Client: What chemical problem does this site on the DUF4304 domain-containing protein from Hymenobacter pose?

Consultant: It is built largely from loops and strands, with hydrophobic side chains scattered among charged and polar ones. A binder has to cover the former without stranding the latter. Every structure and outcome here comes from a prediction model's assessment of the interface, with nothing measured in a lab.

Client: The target is: MRQQPLRMTTDLTATFNELVKDILWPAFKRLGYKKSGNNFRYYDAAGWGKIVQFQKASYNSAAELSFTINIGLYLLDYDYYLCGETSGQTFREPACVVRKRIGKLIGSKQDEWFELTELSNKELLFKQLDGYFTQHIHPYLATVQGKEAIYAILLAGHCADFPSVQIHMLFRAGYQEAALQMLRSEFAQSKSNKYYRATLRNLATELGLPAALWATEES

The starting minibinder, our first baseline, is: MTLLEFLKELIELAAKIKDEELKSALKDIVFEYYYYNIEIYRELRKEAEEDEEFYDVFAEVMSRR

Binder Met62, in helix 4, only grazes target Arg99 and Asp161. Would M62L impair recognition?

Consultant: No, predicted recognition stays steady. Leucine rests against target Pro94 and makes a backbone hydrogen bond to Arg99, with no net benefit. The baseline stays.

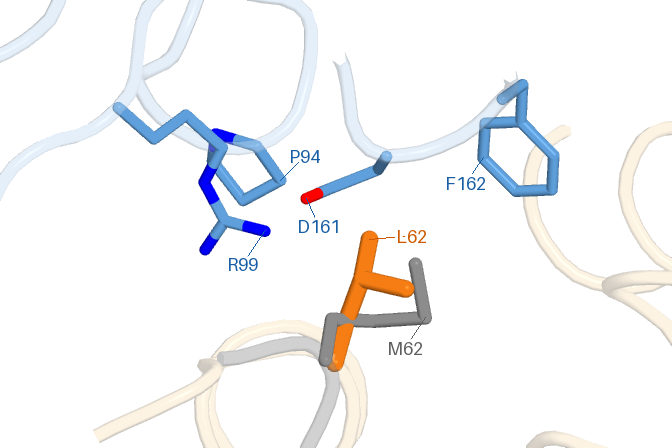
M62L near target Pro94, Arg99 and Asp161, with the old side chain gray, the new one orange and target residues blue. In every panel, a dashed line is a polar contact in that particular model; a bond that most other predictions lack is treated as absent in the text.

Client: Binder Tyr41, in helix 3, lies against target Leu82, Cys83 and Phe162. Binder Arg65, at the tail, bonds to target Asn70 and Glu93 but sits near positive Arg99 and Arg101. What happens with Y41W plus R65E?

Consultant: Predicted binding decreases sharply, and no reliable pose emerges. Tryptophan may be too bulky, or glutamate may repel target Glu93; this design cannot separate the two.

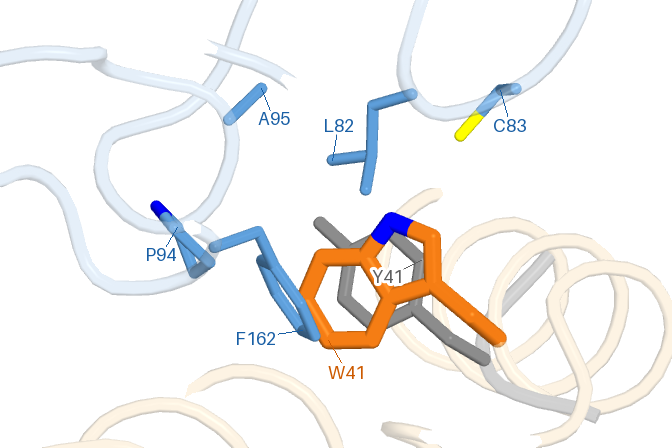
Y41W near target Leu82, Cys83 and Phe162.

Client: In helix 4, binder Tyr55 contacts target Arg92 and Pro94, and binder Glu60 contacts target Gln55. Summarise the consequence of Y55A with E60I.

Consultant: Reduced binding is predicted, with the binder's placement uncertain. Losing the ring could cost packing, while isoleucine cannot hydrogen-bond through its side chain. Either might matter.

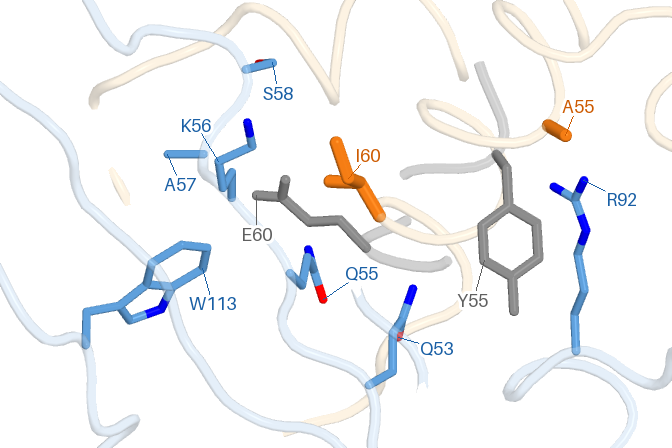
Y55A and E60I near target Gln53, Gln55 and Arg92.

Client: Binder Arg42, in helix 3, hydrogen-bonds to the backbone of target Leu82 and Cys83. With R42I alone, would binding remain the same?

Consultant: Yes, about the same in the model. Isoleucine keeps contact with target Cys83, so those hydrogen bonds seem dispensable. The baseline is unchanged.

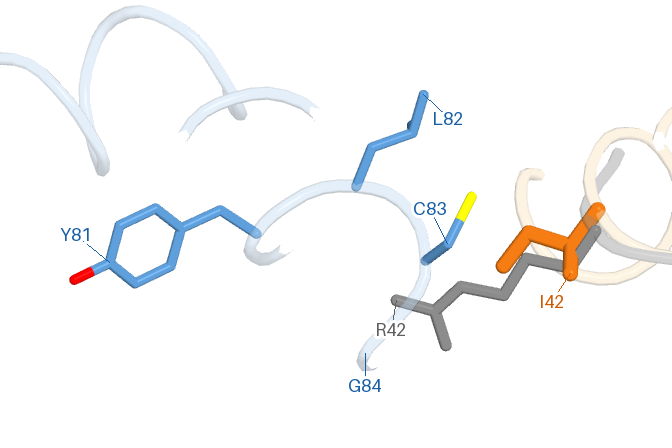
R42I beside target Leu82 and Cys83.

Client: Binder Arg45, in helix 3, forms a salt bridge with target Asp79, hydrogen-bonds to Ser87 and touches Cys83. Binder Ala59, in helix 4, meets target Pro94 and bonds through its backbone to Arg99. Does R45Y with A59Y help or hurt?

Consultant: It hurts predicted binding badly, leaving no trustworthy pose. The salt bridge becomes impossible and a large ring replaces a methyl group, so lost charge and crowding are both suspects.

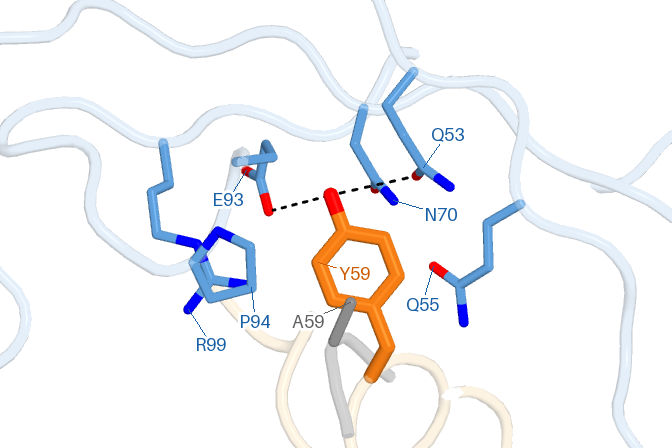
A59Y near target Gln55, Pro94 and Arg99.

Client: Binder Tyr34, in helix 2, leans on target Phe162. Is it true that Y34M would impair recognition?

Consultant: No, predicted recognition improves, and this becomes the baseline. Methionine also touches target Phe162, while binder Ala59 loses its backbone bond. A flexible chain may fit better, but the contacts don't explain the gain.

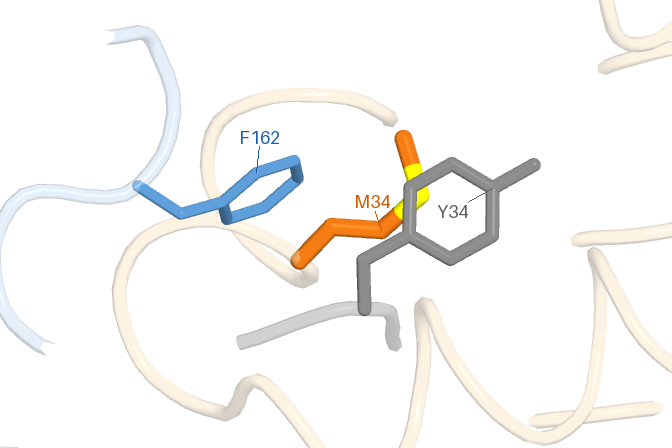
Y34M beside target Phe162.

Client: Binder Ile38, in helix 3, sits against target Leu82 and Phe162. What does I38G do?

Consultant: Predicted binding falls steeply, with no dependable pose. Glycine probably leaves a hole between those hydrophobic residues and may also loosen the helix.

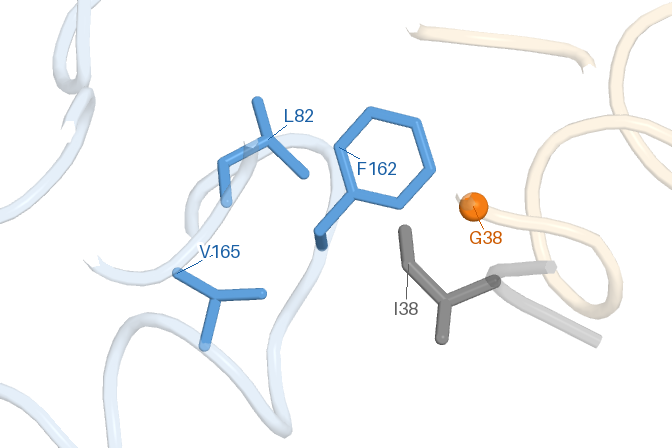
I38G near target Leu82, Phe162 and Val165.

Client: Binder Tyr41 still covers target Leu82, Cys83 and Phe162, while binder Arg65 now just lies along target Arg101. Summarise Y41L with R65Q.

Consultant: Weaker predicted binding. Leucine keeps target Leu82 and Phe162 but loses Cys83, and glutamine scarcely reaches Arg101. Both substitutions thin the contact, so neither can be singled out.

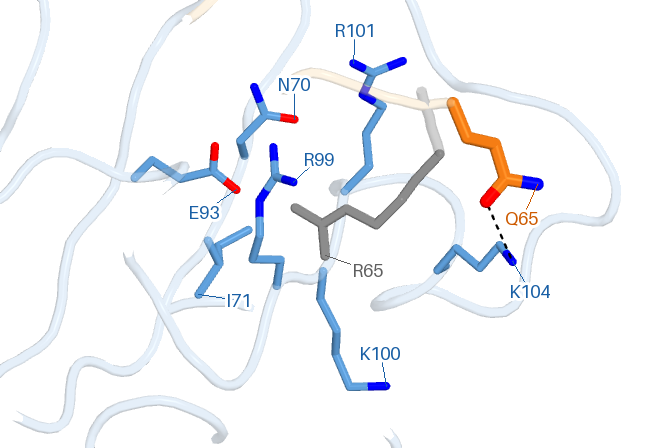
R65Q near target Arg101 and Lys104.

Client: Binder Tyr35, in helix 2, contacts target Pro163 and Tyr196 and hydrogen-bonds to Glu186. Binder Ser63, in the tail, hydrogen-bonds to target Arg101. Would Y35R with S63Y leave binding the same?

Consultant: No, it is predicted to increase, and both substitutions join the baseline. Arginine keeps target Pro163 and bonds to the backbone of Asp161, while tyrosine lies against Arg101, a favorable partner for an aromatic ring. Binder Tyr55 also gains hydrogen bonds to target Asn39 and the Glu93 backbone. Either substitution could be responsible.

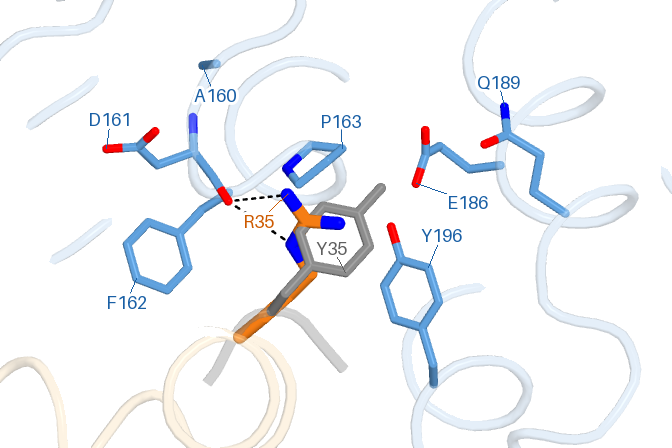
Y35R near target Asp161, Pro163 and Tyr196.

Client: Binder Arg45 now touches target Ala95 as well as Asp79, Cys83 and Ser87. How do you rate R45K?

Consultant: It hurts, by prediction. Lysine retains only target Cys83. Positive charge alone seems insufficient: arginine's longer reach and branched tip probably let it engage Asp79 and Ser87 together.

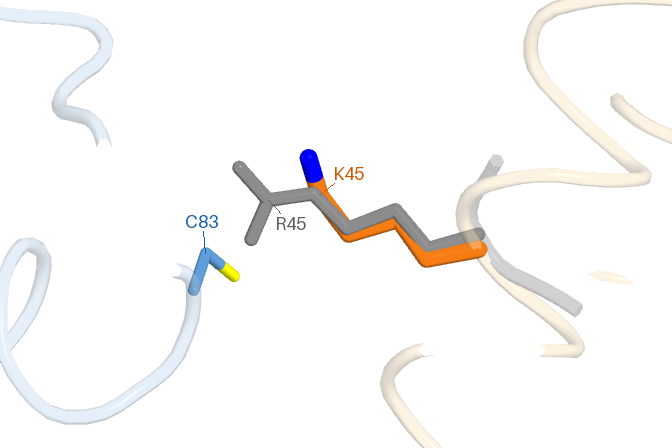
R45K beside target Cys83, with the old binder laid onto the new pose.

Client: Binder Met62 now touches target Asp161 and bonds through its backbone to Arg99, and binder Tyr63 lies against target Arg101. Would M62F with Y63A impair recognition?

Consultant: Yes, predicted recognition suffers. Phenylalanine keeps the backbone bond but loses target Asp161, and alanine hardly reaches anything. That fits a useful ring at binder position 63, without isolating it.

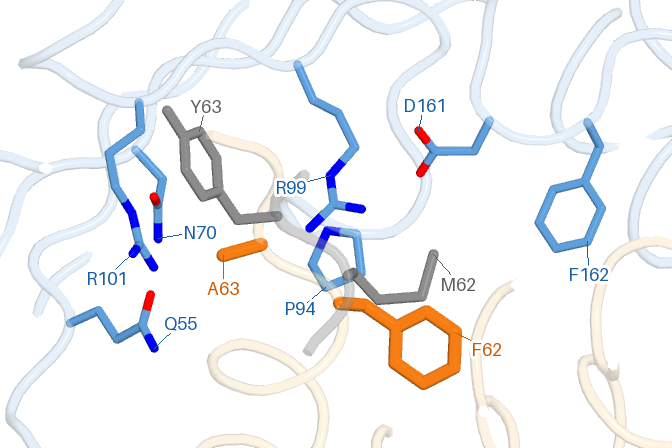
M62F and Y63A near target Arg99, Arg101 and Asp161.

Client: Binder Ala15, in helix 1, brushes target Ser58 and Tyr59. What happens with A15R?

Consultant: Predicted binding decreases. Arginine hydrogen-bonds to the backbone of target Ser58, but binder Lys18 loses contact with target Tyr59, and two hydrogen bonds vanish elsewhere. The long side chain may nudge the binder out of position.

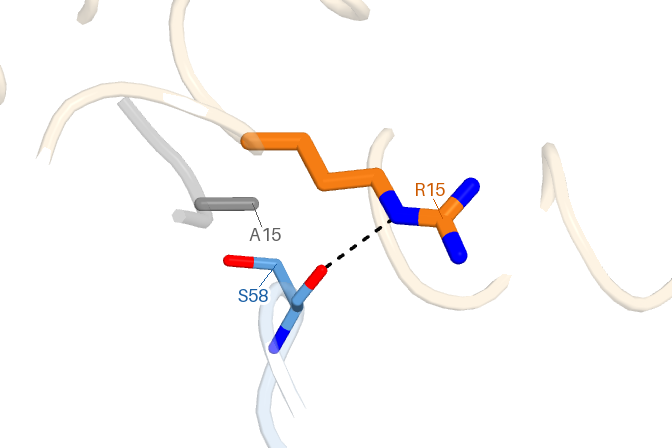
A15R beside target Ser58.

Client: Binder Phe31, in helix 2, rests on target Asp161. What is the consequence of F31K?

Consultant: Reduced binding in the model. Despite the nearby negative charge, lysine finds no lasting contact. The ring's shape, or its support of the binder's fold, probably matters more than a possible salt bridge.

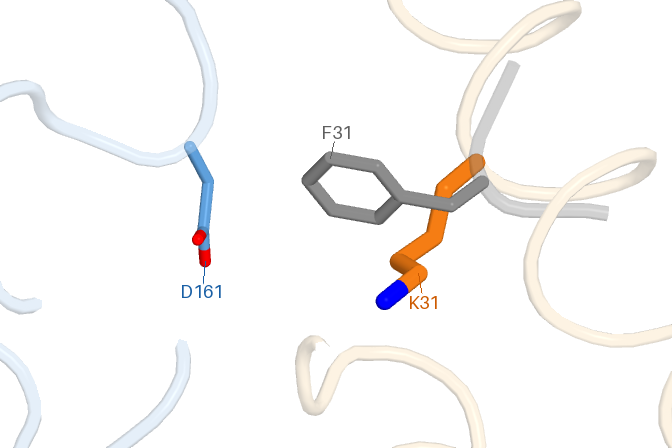
F31K beside target Asp161.

Client: Binder Arg45 still holds target Asp79, Ser87, Cys83 and Ala95. With only R45F, would binding remain the same?

Consultant: No, predicted binding drops greatly. Phenylalanine merely skims target Cys83, Arg92 and Pro94. Like lysine, it loses both polar links, and it also lacks the charge, which may explain the larger loss.

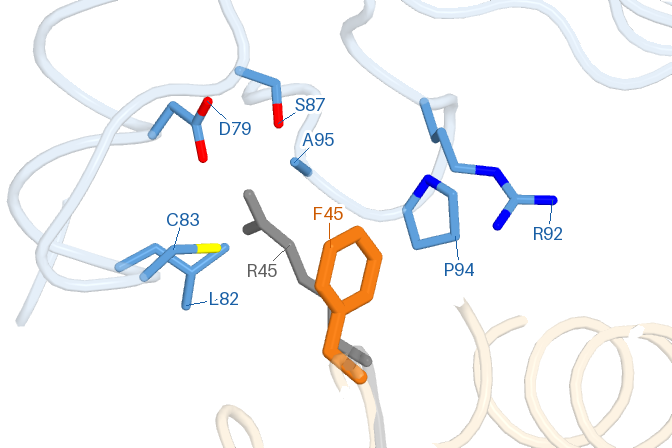
R45F near target Asp79, Cys83 and Ser87.

Client: In helix 4, binder Val57 grazes target Ser58, and binder Ala59 now only brushes target Gln55, Pro94 and their neighbors. Rate V57S with A59V.

Consultant: It helps predicted binding, and both are carried forward. Serine hydrogen-bonds to target Ser58, and valine settles against Gln55 and Pro94. Binder Tyr63 also gains target Asn70 and a hydrogen bond to Glu93, though binder Tyr41 and Tyr55 lose some contacts. A polar match and a better-filled gap are both plausible contributors.

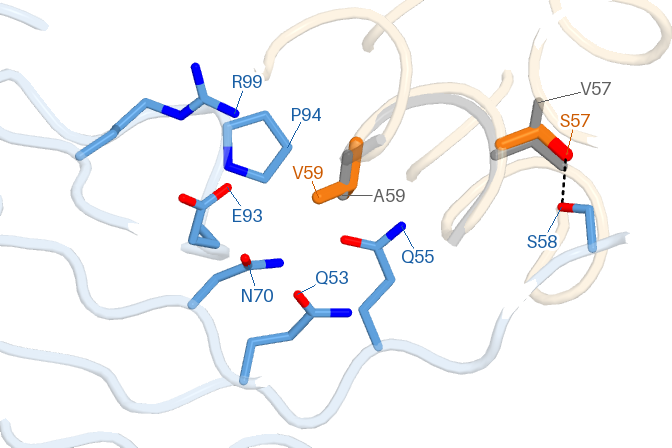
V57S and A59V near target Gln55, Ser58 and Pro94.

Client: Binder Lys16, in helix 1, touches target Ser58, and binder Glu49, in helix 3, skims target Ser87 and Arg92. Would K16Y with E49D impair recognition?

Consultant: No, predicted recognition holds about steady. Tyrosine contacts target Tyr59 instead, and aspartate only grazes Arg92. These look like tolerant edge positions, although opposing effects could cancel. The baseline stays.

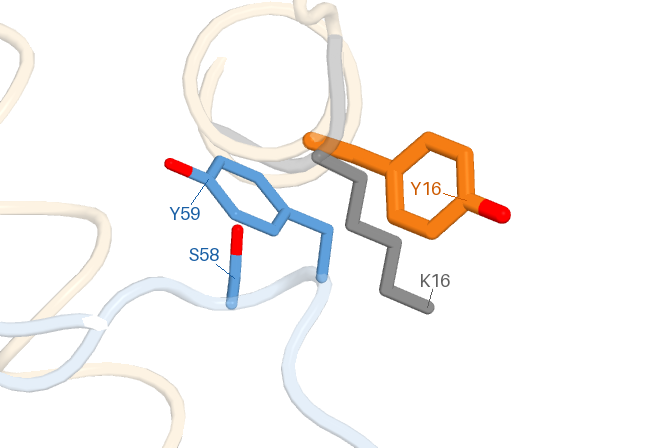
K16Y beside target Ser58 and Tyr59.

Client: Which design comes out best overall?

Consultant: The one carrying Y34M, Y35R, S63Y, V57S and A59V. Its modelled interface is confident, and its predicted binding is far better than at the start.

Its sequence is: MTLLEFLKELIELAAKIKDEELKSALKDIVFEYMRYNIEIYRELRKEAEEDEEFYDSFVEVMYRR

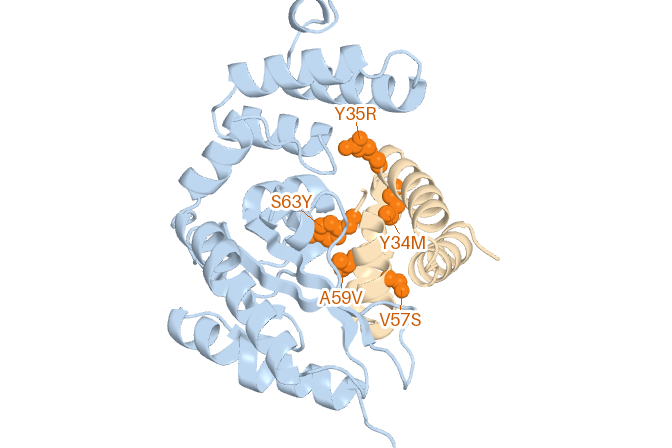
The final complex, with the target pale blue, the binder pale orange and side chains that differ from the start as orange spheres.

Client: So what does this target want from a binder?

Consultant: The predictions favor two anchors on binder helix 3: hydrophobic Ile38 against target Leu82 and Phe162, and Arg45 linking target Asp79 and Ser87. On helix 2, they favor Phe31 over lysine and methionine over tyrosine at position 34.

Evidence from paired substitutions is less certain. It supports binder Tyr41 on the same hydrophobic patch, Arg35 reaching the target Asp161 backbone, Tyr55 and compact Val59 around target Pro94, Ser57 facing target Ser58, Glu60 near target Gln55, and Tyr63 along target Arg101. Binder position 42 tolerates isoleucine, and position 62 leucine.

The predictions argue against emptying binder position 38, replacing Arg45 even with lysine, or putting arginine at position 15. Large rings also call for caution, since tryptophan at 41 and tyrosine at 59 each appear in a design with no reliable pose.